# Reading an interface on phosphoglycolate phosphatase

## The target and its site

The target is phosphoglycolate phosphatase from Candidatus Nanopelagicus hibericus, an enzyme that removes phosphate from 2-phosphoglycolate. The sequence used may be one domain of it. The binder is a 72-residue helical miniprotein. Here a model predicts both the structures and the binding; no assay has measured either.

Target sequence: MRQKRYAFHMQRAKNYKKIKIFWDIDGTLLQTHGAAAVPFANAVSKFAGQEVQIERKKLSGFTDYEIAQYLLKSINMETPFNEITQILNEYSLLLPSSLRESKTQVIGEIKKTLIMLHESPNIELAIGTGNCLNGALIKLSHVDLLQYFDKNNLFYSTEKDWNRDLVIENAKNSLAEDQVGLVIGDSPRDILSAKNSDLFVMAAATGAHSSIELLDMKPDYLLENSWTSDDLFKGFEKILRN

Starting binder sequence: MRRSTPELKRRVERYIRRVLPEDEREEYRRAIEEMSERSLAALLAVLDRREGDPEALILAIRFRFLFLFRFR

The two are predicted to dock like this:
Amino acid sequence: MRQKRYAFHMQRAKNYKKIKIFWDIDGTLLQTHGAAAVPFANAVSKFAGQEVQIERKKLSGFTDYEIAQYLLKSINMETPFNEITQILNEYSLLLPSSLRESKTQVIGEIKKTLIMLHESPNIELAIGTGNCLNGALIKLSHVDLLQYFDKNNLFYSTEKDWNRDLVIENAKNSLAEDQVGLVIGDSPRDILSAKNSDLFVMAAATGAHSSIELLDMKPDYLLENSWTSDDLFKGFEKILRN
Amino acid sequence: MRRSTPELKRRVERYIRRVLPEDEREEYRRAIEEMSERSLAALLAVLDRREGDPEALILAIRFRFLFLFRFR
């Protein structure tokens, strides 16, 4: 049985004046087309002393800490999170060159949309990601999106916040009294973590999951693969009306 | 010469007339009346940068006034 604390957070915000948006990165803001998986697997393999492979779709929506732990556990290695941090540091060293050699790119109209949202006083832009900090910074910098996010509005996985529910709970705790919180992400884990923290969620069918798969998770709104800034506005209307 | 709040309101209203449907215009005009000079100047700077893009102008206006009247 869930604690009564989340019932307080489910209360409709009658007087809110701002939306704080917690954007996922991979499959939502940008696509790496597998360019992050190679350095990740290499860092884990180096630590493990044997080759490991990543099934990208099966691990969609998990944090970097969860993915590394899963891969090491699959070869019978119980690895504490402080050692996983060392693996993720190695991954971060390898990531920039892999991205430079890839077709890593912004999804659709994201840059145009972020510029417009960034200029709105009613919108606060934030990140809610399974990436570790360095992974998030490197990816966002590579596609010239980092400038739209205040340093204090990055919510990412750490040793302490090693799963997405913990990351999104930190994101929830950053809300001012007059802010409604909104997660935008492309995976079932984005939807689940938002619901577990009593945040609104829009699912974007721009990653590894179909519109049907995402709708089965009952997000507050669905953004189709080719969504535009107007579709985002309609989603705000639906969410704020209720 | 300093800009005045009425002058800034007129400039924002000009954008509203150019790009928004007639049935929405009065709601936005009423919202503008409650804006500070600083808020009007900031909005106008955003709109001026987007002058050649009607779609961007419409969305900038709609996002700026998201909470004032559309959802009541």
């Amino acid at each position: 049985m869930r604690q009564k604390r989340y019932a307080f957070h489910m209360q409709r915000a009658k007087n809110y004046k701002k939306i704080k948006i917690f954007w996922d990165i991979d499959g939502t803001l940008l696509q790496t087309h597998g360019a992050a998986a190679v350095p990740f697997a290499n860092a884990v393999s180096k630590f493990a002393g044997q080759e490991v492979q990543i099934e990208r779709k099966k691990l969609s929506g998990f944090t970097d800490y969860e993915i590394a732990q899963y891969l090491l556990k699959s070869i019978n290695m119980e690895t504490p999170f402080n050692e996983i941090t060392q693996i993720l540091n190695e991954y971060s060293l390898l990531l920039p060159s892999s991205l430079r050699e890839s077709k890593t790119q912004v999804i659709g109209e994201i840059k145009k949309t972020l510029i417009m949202l960034h200029e709105s006083p009613n919108i606060e832009l934030a990140i809610g990601t399974g990436n570790c900090l360095n992974g998030a910074l490197i990816k966002l910098s590579h596609v010239d999106l980092l400038q739209y996010f205040d340093k204090n509005n990055l919510f990412y996985s750490t040793e302490k916040d090693w799963n997405r529910d913990l990351v999104i709970e930190n994101a929830k705790n950053s809300l001012a009294e007059d802010q409604v919180g909104l997660v935008i992400g492309d995976s079932p884990r984005d939807i689940l973590s938002a619901k577990n923290s009593d945040l609104f969620v829009m699912a974007a069918a721009t990653g590894a999951h179909s519109s049907i798969e995402l709708l089965d998770m009952k997000p507050d709104y669905l953004l189709e693969n080719s969504w535009t800034s107007d579709d985002l506005f309609k989603g705000f209307e639906k969410i704020l009306r209720n | 010469m300093r800009r005045s709040t009425p002058e800034l309101k007129r400039r924002v209203e000009r954008y509203i007339r150019r790009v928004l449907p007639e049935d929405e215009r009065e709601e936005y005009r009423r919202a503008i009346e409650e804006m500070s000079e600083r808020s009007l100047a900031a909005l106008l700077a955003v709109l001026d940068r987007r002058e050649g893009d009607p779609e961007a102008l419409i969305l900038a206006i709609r996002f700026r006034f998201l909470f004032l009247f559309r959802f009541r």

The site on the target combines two helical stretches with the loops and strand ends beside them. One stretch runs from Lys112 to Glu119 and leads into the loop Ser120-Pro121-Asn122. The other spans Ser229 to Arg241. Tyr16 to Ile19, Ile123 and Val180 complete the surface. It is a mixed patch: Ile115, Met116, Phe233, Phe236 and Leu240 are nonpolar, while Lys112, Glu119, Asp230, Glu237 and Arg241 carry charge.

Each variant below is built on the best design so far, called the template.

## Helix 4 of the binder

In simulations of the complex, the L66F variant is predicted to bind less favorably than the template, which is still the starting design. Residue 66 sits on the binder's helix 4. Neither version gives a placement reliable enough to read contacts from, so the structures don't explain the result. The template keeps Leu66.

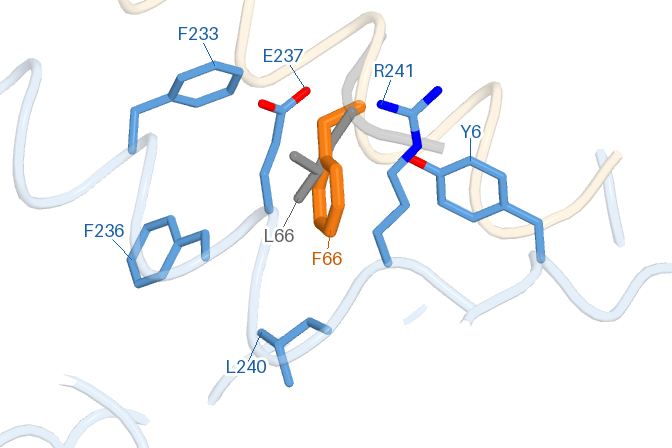
Close-up of L66F, with the old binder laid onto the new pose: old side chain gray, new one orange, and target residues, including Phe233, Phe236 and Leu240, blue. These views use one predicted model apiece and draw its polar contacts as dashes; a bond that most other predictions lack is treated as absent in the text.

The L59I, F63I variant, set against the template, is a weaker predicted binder of the target. Both mutations are on helix 4, and both swap one nonpolar side chain for another, with F63I also giving up an aromatic ring. Again there is no dependable placement before or after, so the cause stays open. Leu59 and Phe63 remain.

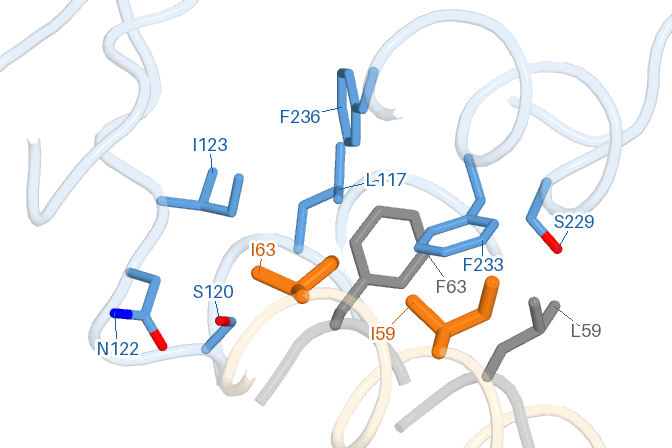
Close-up of L59I and F63I with target residues including Leu117, Ile123, Ser229, Phe233 and Phe236.

Once the A42K, A56S variant is adopted, the binder is predicted to hold the target more tightly. Contacts can now be read, but they are sparse at the mutated positions: Lys42, on helix 3, has no lasting contact with the target, and Ser56, at helix 4, only grazes the target's Met116. That is too little to explain the gain or to divide it between the two. Both mutations enter the template.

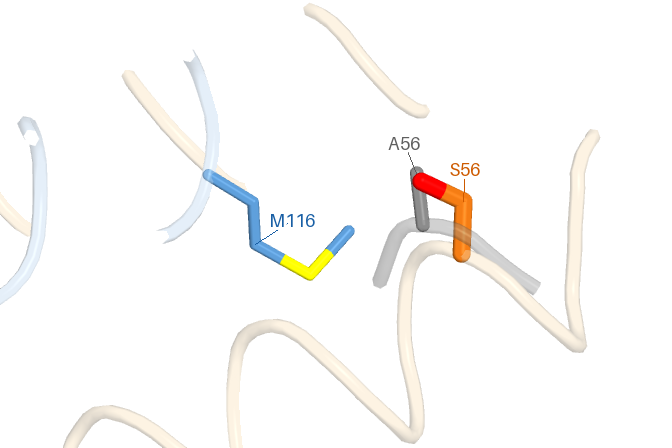
Close-up of A56S beside the target's Met116.

## Helix 4 against Tyr16–Ile19, Pro121 and Leu240

Relative to the template, the F67A, R70L variant seems to disfavor complex formation, by prediction. In the template, Phe67 lies against the target's Tyr16, Lys17, Lys18, Ile19, Asn122 and Leu240, while Arg70 lightly meets Leu240 and Arg241. The variant has no reliable placement. Alanine is far smaller than phenylalanine, so lost nonpolar contact at 67 is a likely factor, though R70L may contribute. The template stands.

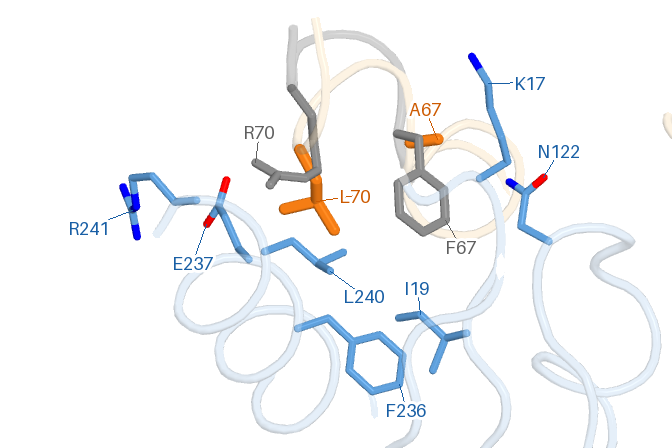
Close-up of F67A and R70L, with the variant laid onto the earlier design's pose, and target residues including Lys17, Ile19, Asn122, Leu240 and Arg241.

As long as L66F is included, the binder is expected to underperform the template by a wide margin. This is the mutation seen earlier, now on a template carrying Lys42 and Ser56. Here Leu66 rests on the target's Phe233, Phe236 and Leu240, and with Phe66 the dependable placement is gone. The larger ring may not fit the space leucine fills in this pose. Leu66 stays.

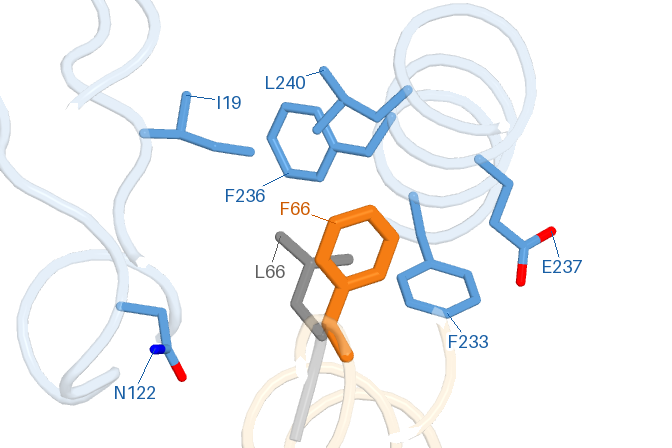
Close-up of L66F with target residues including Phe233, Phe236, Glu237 and Leu240.

If we introduce L59T, R64L and F65Q together, what we should see is much looser binding, according to the model. In the template, Leu59 covers the target's Met116, Ser229 and Asp230. Arg64 lies against Pro121, and its backbone hydrogen-bonds to Asn122; Phe65 makes only slight contact with Asn122. None of this can be read reliably in the variant. Threonine is smaller and more polar than leucine, which may cost contact with Met116, but the three mutations are not separated. None is kept.

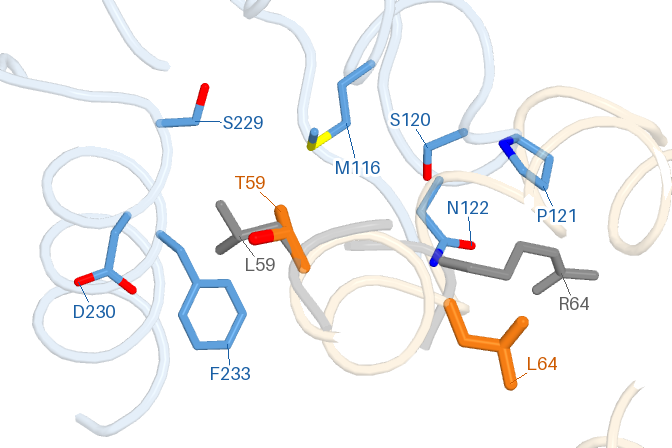
Close-up of L59T and R64L, with the variant laid onto the earlier design's pose, and target residues including Met116, Pro121, Asn122 and Asp230.

In simulations of the complex, the R64F variant is predicted to bind far more favorably than the template. Phe64 still lies against the target's Pro121, and its backbone still hydrogen-bonds to Asn122. Nearby, Phe63 gains contact with Ser229 but loses its own backbone hydrogen bond to Asn122, Leu66 reaches Ile123, and Phe69 reaches Glu237. A nonpolar ring probably suits Pro121 better than a charged arginine. As the only mutation here, R64F earns the credit, and it joins the template.

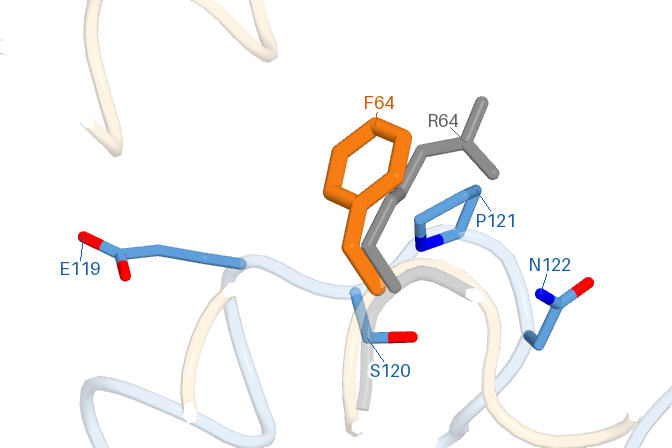
Close-up of R64F with the target's Glu119, Ser120, Pro121 and Asn122.

The A60F, F65M variant, set against the template, is a much weaker predicted binder of the target. Ala60 just meets the target's Met116, and Phe65 just meets Asn122; the variant has no trustworthy placement. A bulky ring at 60 may be too large for a spot that alanine occupies, although F65M could also matter. The template is unchanged.

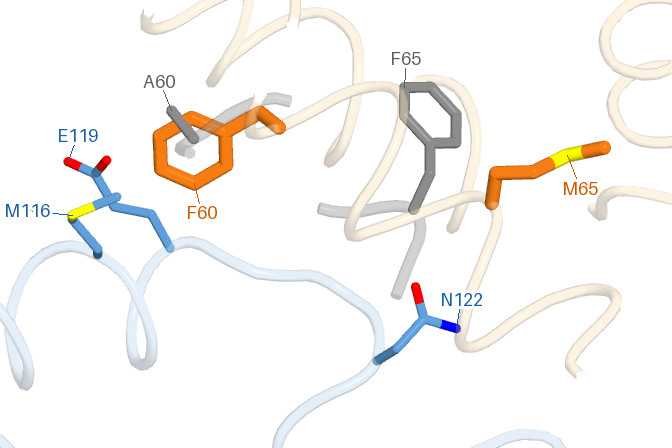
Close-up of A60F and F65M with the target's Met116, Glu119 and Asn122.

Once the R62F, R70Q variant is adopted, the binder is predicted to hold the target far more loosely. Arg62 lies against the target's Phe233, and the side chain of Arg70 hydrogen-bonds to the backbone of Tyr16. Neither contact can be traced in the variant. The lost contacts don't show which mutation does the harm, or why it is so large. Both arginines remain.

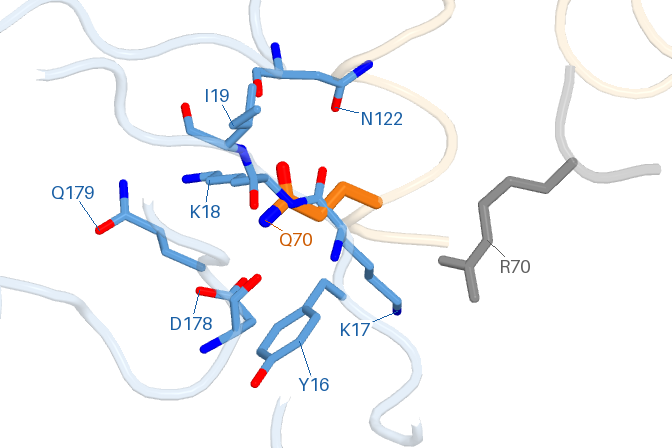
Close-up of R70Q, with the variant laid onto the earlier design's pose, and target residues including Tyr16, Lys17, Lys18 and Asn122.

## Helix 3 against Lys112–Glu119

Relative to the template, the M35F, R50F, F69L variant seems to leave predicted complex formation about unaffected. On helix 3, Arg50 trades a salt bridge with the target's Glu119 for Phe50's contact with Lys112, Ile115 and Met116. On helix 4, Phe69 lies across Phe233, Phe236, Glu237, Leu240 and Arg241, with a backbone hydrogen bond to Arg241; Leu69 keeps none of this. Residue 35, in a loop, has no lasting contact either way. The binder also resettles: Arg49 swaps its salt bridge with Glu119 for contact with Ile115, and Ser56 hydrogen-bonds to Lys112. New nonpolar contact at 50 may offset the loss at 69. The template is not replaced.

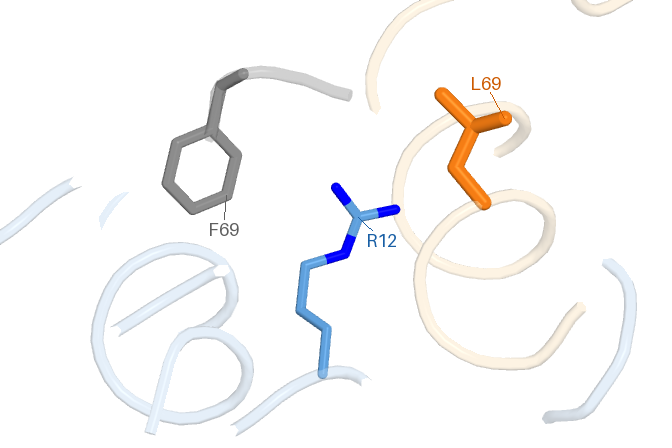
Close-up of F69L, with the old binder laid onto the new pose, and the target's Arg12.

As long as R50F and F67M are included, the binder is expected to outbind the template. Phe50 again gives up the salt bridge with the target's Glu119 and lies against Lys112, Ile115 and Met116. Met67 leaves Tyr16, Lys17 and Lys18 but meets Pro121, Ile123 and Leu240, with a backbone hydrogen bond to Asn122. The binder resettles, and its Glu24, Glu27 and Tyr28 now touch the target's Arg5 and Phe8. Nonpolar side chains at both positions suit the nonpolar residues they meet, which may explain the gain, but the two are not separated. Both are carried forward.

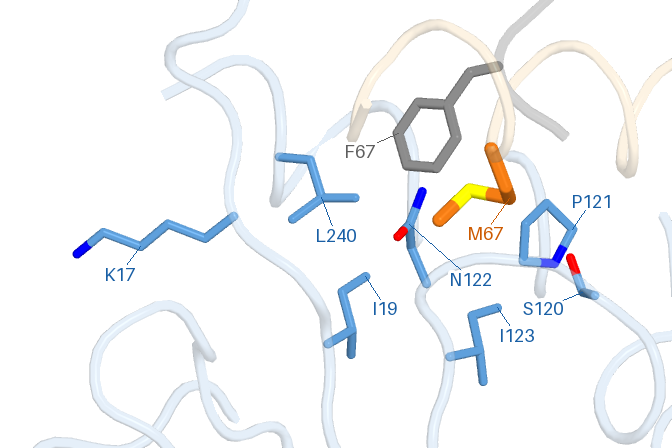
Close-up of F67M with target residues including Pro121, Asn122, Ile123 and Leu240.

## Both ends of helix 4

If we introduce L59K, F65M and F71I together, what we should see is much looser predicted binding. Lys59 keeps the target's Met116 and Asp230 but loses Tyr6, Ser229 and Phe233. Met65 loses Phe8. Phe71, just past helix 4, lies against Tyr16, Lys17, Lys18, Ile19, Asn122 and Leu240, and Ile71 holds none of them. The contacts of Glu24, Glu27 and Tyr28 also vanish as the binder moves. The smaller, non-aromatic side chain at 71 may account for part of the loss, but the mutations came together. The template stays.

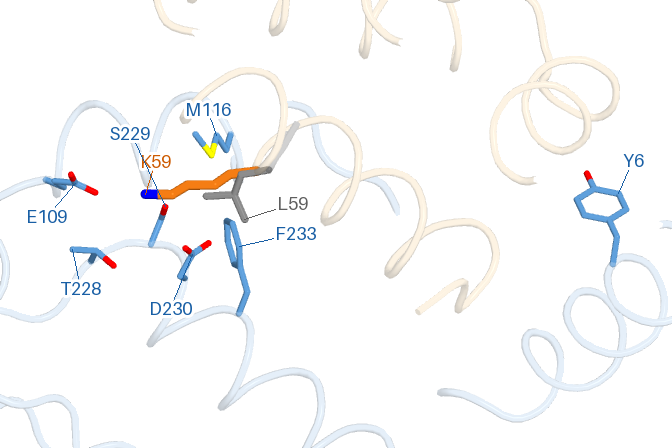
Close-up of L59K with target residues including Tyr6, Met116, Ser229, Asp230 and Phe233.

In simulations of the complex, the R49K, F65L variant is predicted to bind less favorably than the template. Arg49 lies against the target's Ile115, while Lys49 scarcely reaches it. Leu65 loses Phe8, as do Glu27 and Tyr28, and Leu66 picks up Glu237. Arginine and lysine are both positively charged, so charge alone is unlikely to explain the drop; thinner contact with Ile115 may be part of it. Neither mutation is kept.

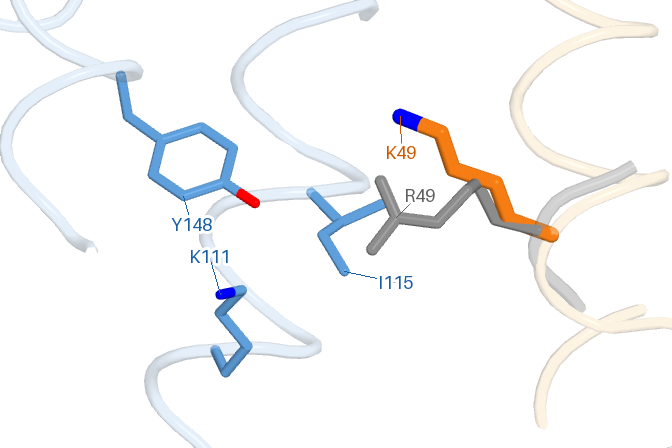
Close-up of R49K with the target's Lys111, Ile115 and Tyr148.

The L47A, L66F, R70I variant, set against the template, is a stronger predicted binder of the target. Residue 47 has no lasting contact before or after. Leu66 touches only Tyr6, whereas Phe66 spans Phe236, Glu237, Leu240 and Arg241. Arg70 sits near the like-charged Arg12, lies against Tyr16 and Leu240, and hydrogen-bonds through its side chain to the backbone of Leu240; Ile70 meets Leu240 and Arg241. Lys42 and Phe64 gain contact with Glu119, while Glu24, Glu27 and Tyr28 let go of Arg5 and Phe8. Removing a positive charge near Arg12 may help, but the credit is shared. All three mutations join the template.

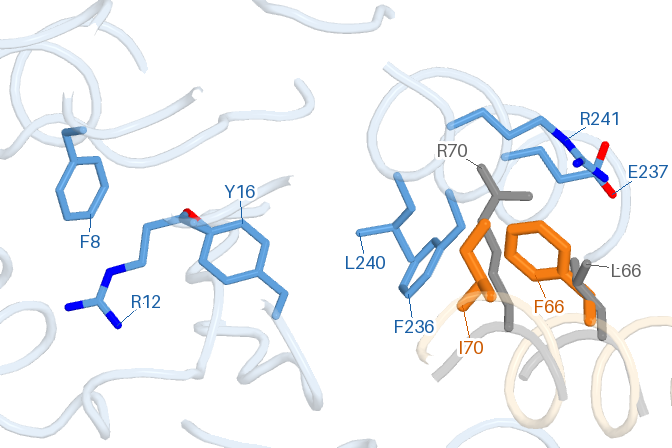
Close-up of L66F and R70I with target residues including Arg12, Tyr16, Phe236, Leu240 and Arg241.

Once the L59Y, F66Y variant is adopted, the binder is predicted to hold the target far more loosely. Tyr59 keeps the target's Asp230 but loses Met116, Ser229 and Phe233. Tyr66 keeps Glu237 and gains Phe8, but loses Phe236, Leu240 and Arg241. A new salt bridge from Asp53 to Lys112 does not make up the difference. Tyrosine's polar hydroxyl may be poorly suited to these largely nonpolar surroundings. Leu59 and Phe66 stay.

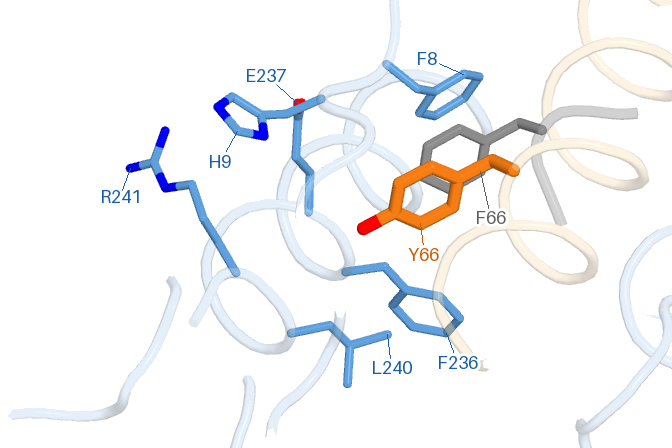
Close-up of F66Y with target residues including Phe8, Phe236, Glu237, Leu240 and Arg241.

Relative to the template, the R25I, L68K variant seems to leave predicted complex formation about unaffected. Residue 25, on helix 2, has no lasting contact in either version. Leu68 lies against the target's Pro121, while Lys68 only skims Pro121 and Asn122. So little contact is at stake that a small effect is plausible. The template keeps Arg25 and Leu68.

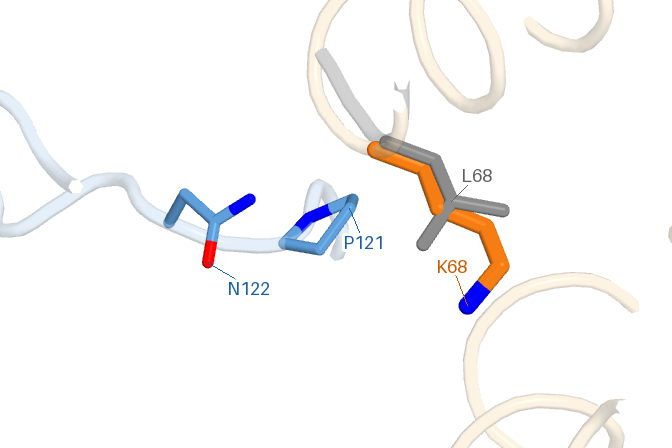
Close-up of L68K with the target's Pro121 and Asn122.

The best design overall is therefore the L47A, L66F, R70I variant, which also carries A42K, A56S, R64F, R50F and F67M. It is predicted to bind far better than the starting design, with a confidently modelled interface.

Final binder sequence: MRRSTPELKRRVERYIRRVLPEDEREEYRRAIEEMSERSLAKLLAVADRFEGDPESLILAIRFFFFMLFIFR

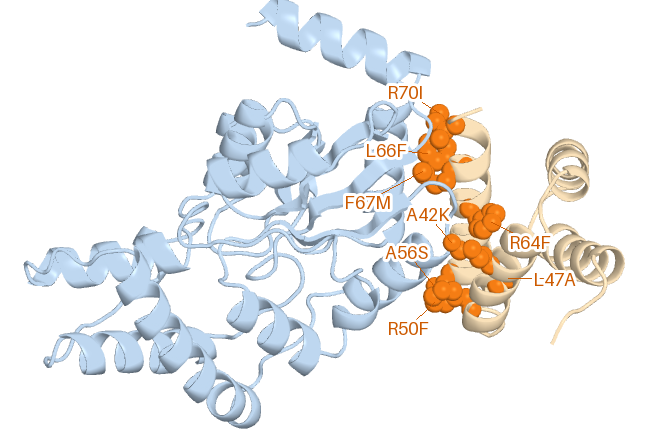
The whole final complex, target pale blue and binder pale orange, with the side chains that differ from the start shown as orange spheres.

## What this target wants from a binder

The predictions favor a mostly nonpolar helix 4, supported by helix 3. Position 59 favors leucine against Met116 and Phe233: variants with isoleucine, threonine, lysine or tyrosine there all fare worse, though always alongside other mutations. Position 63 keeps phenylalanine, which in the final model meets Leu117, Ile123, Phe233 and Phe236. Position 64 offers the clearest lesson, since R64F alone brings a large predicted gain beside Pro121.

Position 67 wants a sizeable nonpolar side chain; methionine serves in the final design, while alanine appears in a weaker variant. Position 71 favors phenylalanine across Tyr16 to Ile19, though its one replacement was not tested alone. On helix 3, phenylalanine at 50 suits Ile115 and Met116, and arginine at 49 looks preferable to lysine, with the same caution.

Position 66 depends on its setting. Phenylalanine lowers predicted binding in two earlier templates, yet belongs to the final design, where it reaches Phe236 and Leu240. Position 70 is similar: isoleucine fits the final pose, while leucine and glutamine appear in weaker variants on earlier templates.

The predictions advise against polar or charged side chains at 59, and they raise doubts about a bulky one at 60. A positive charge at 70, near Arg12, also looks unhelpful. Position 68 appears more tolerant.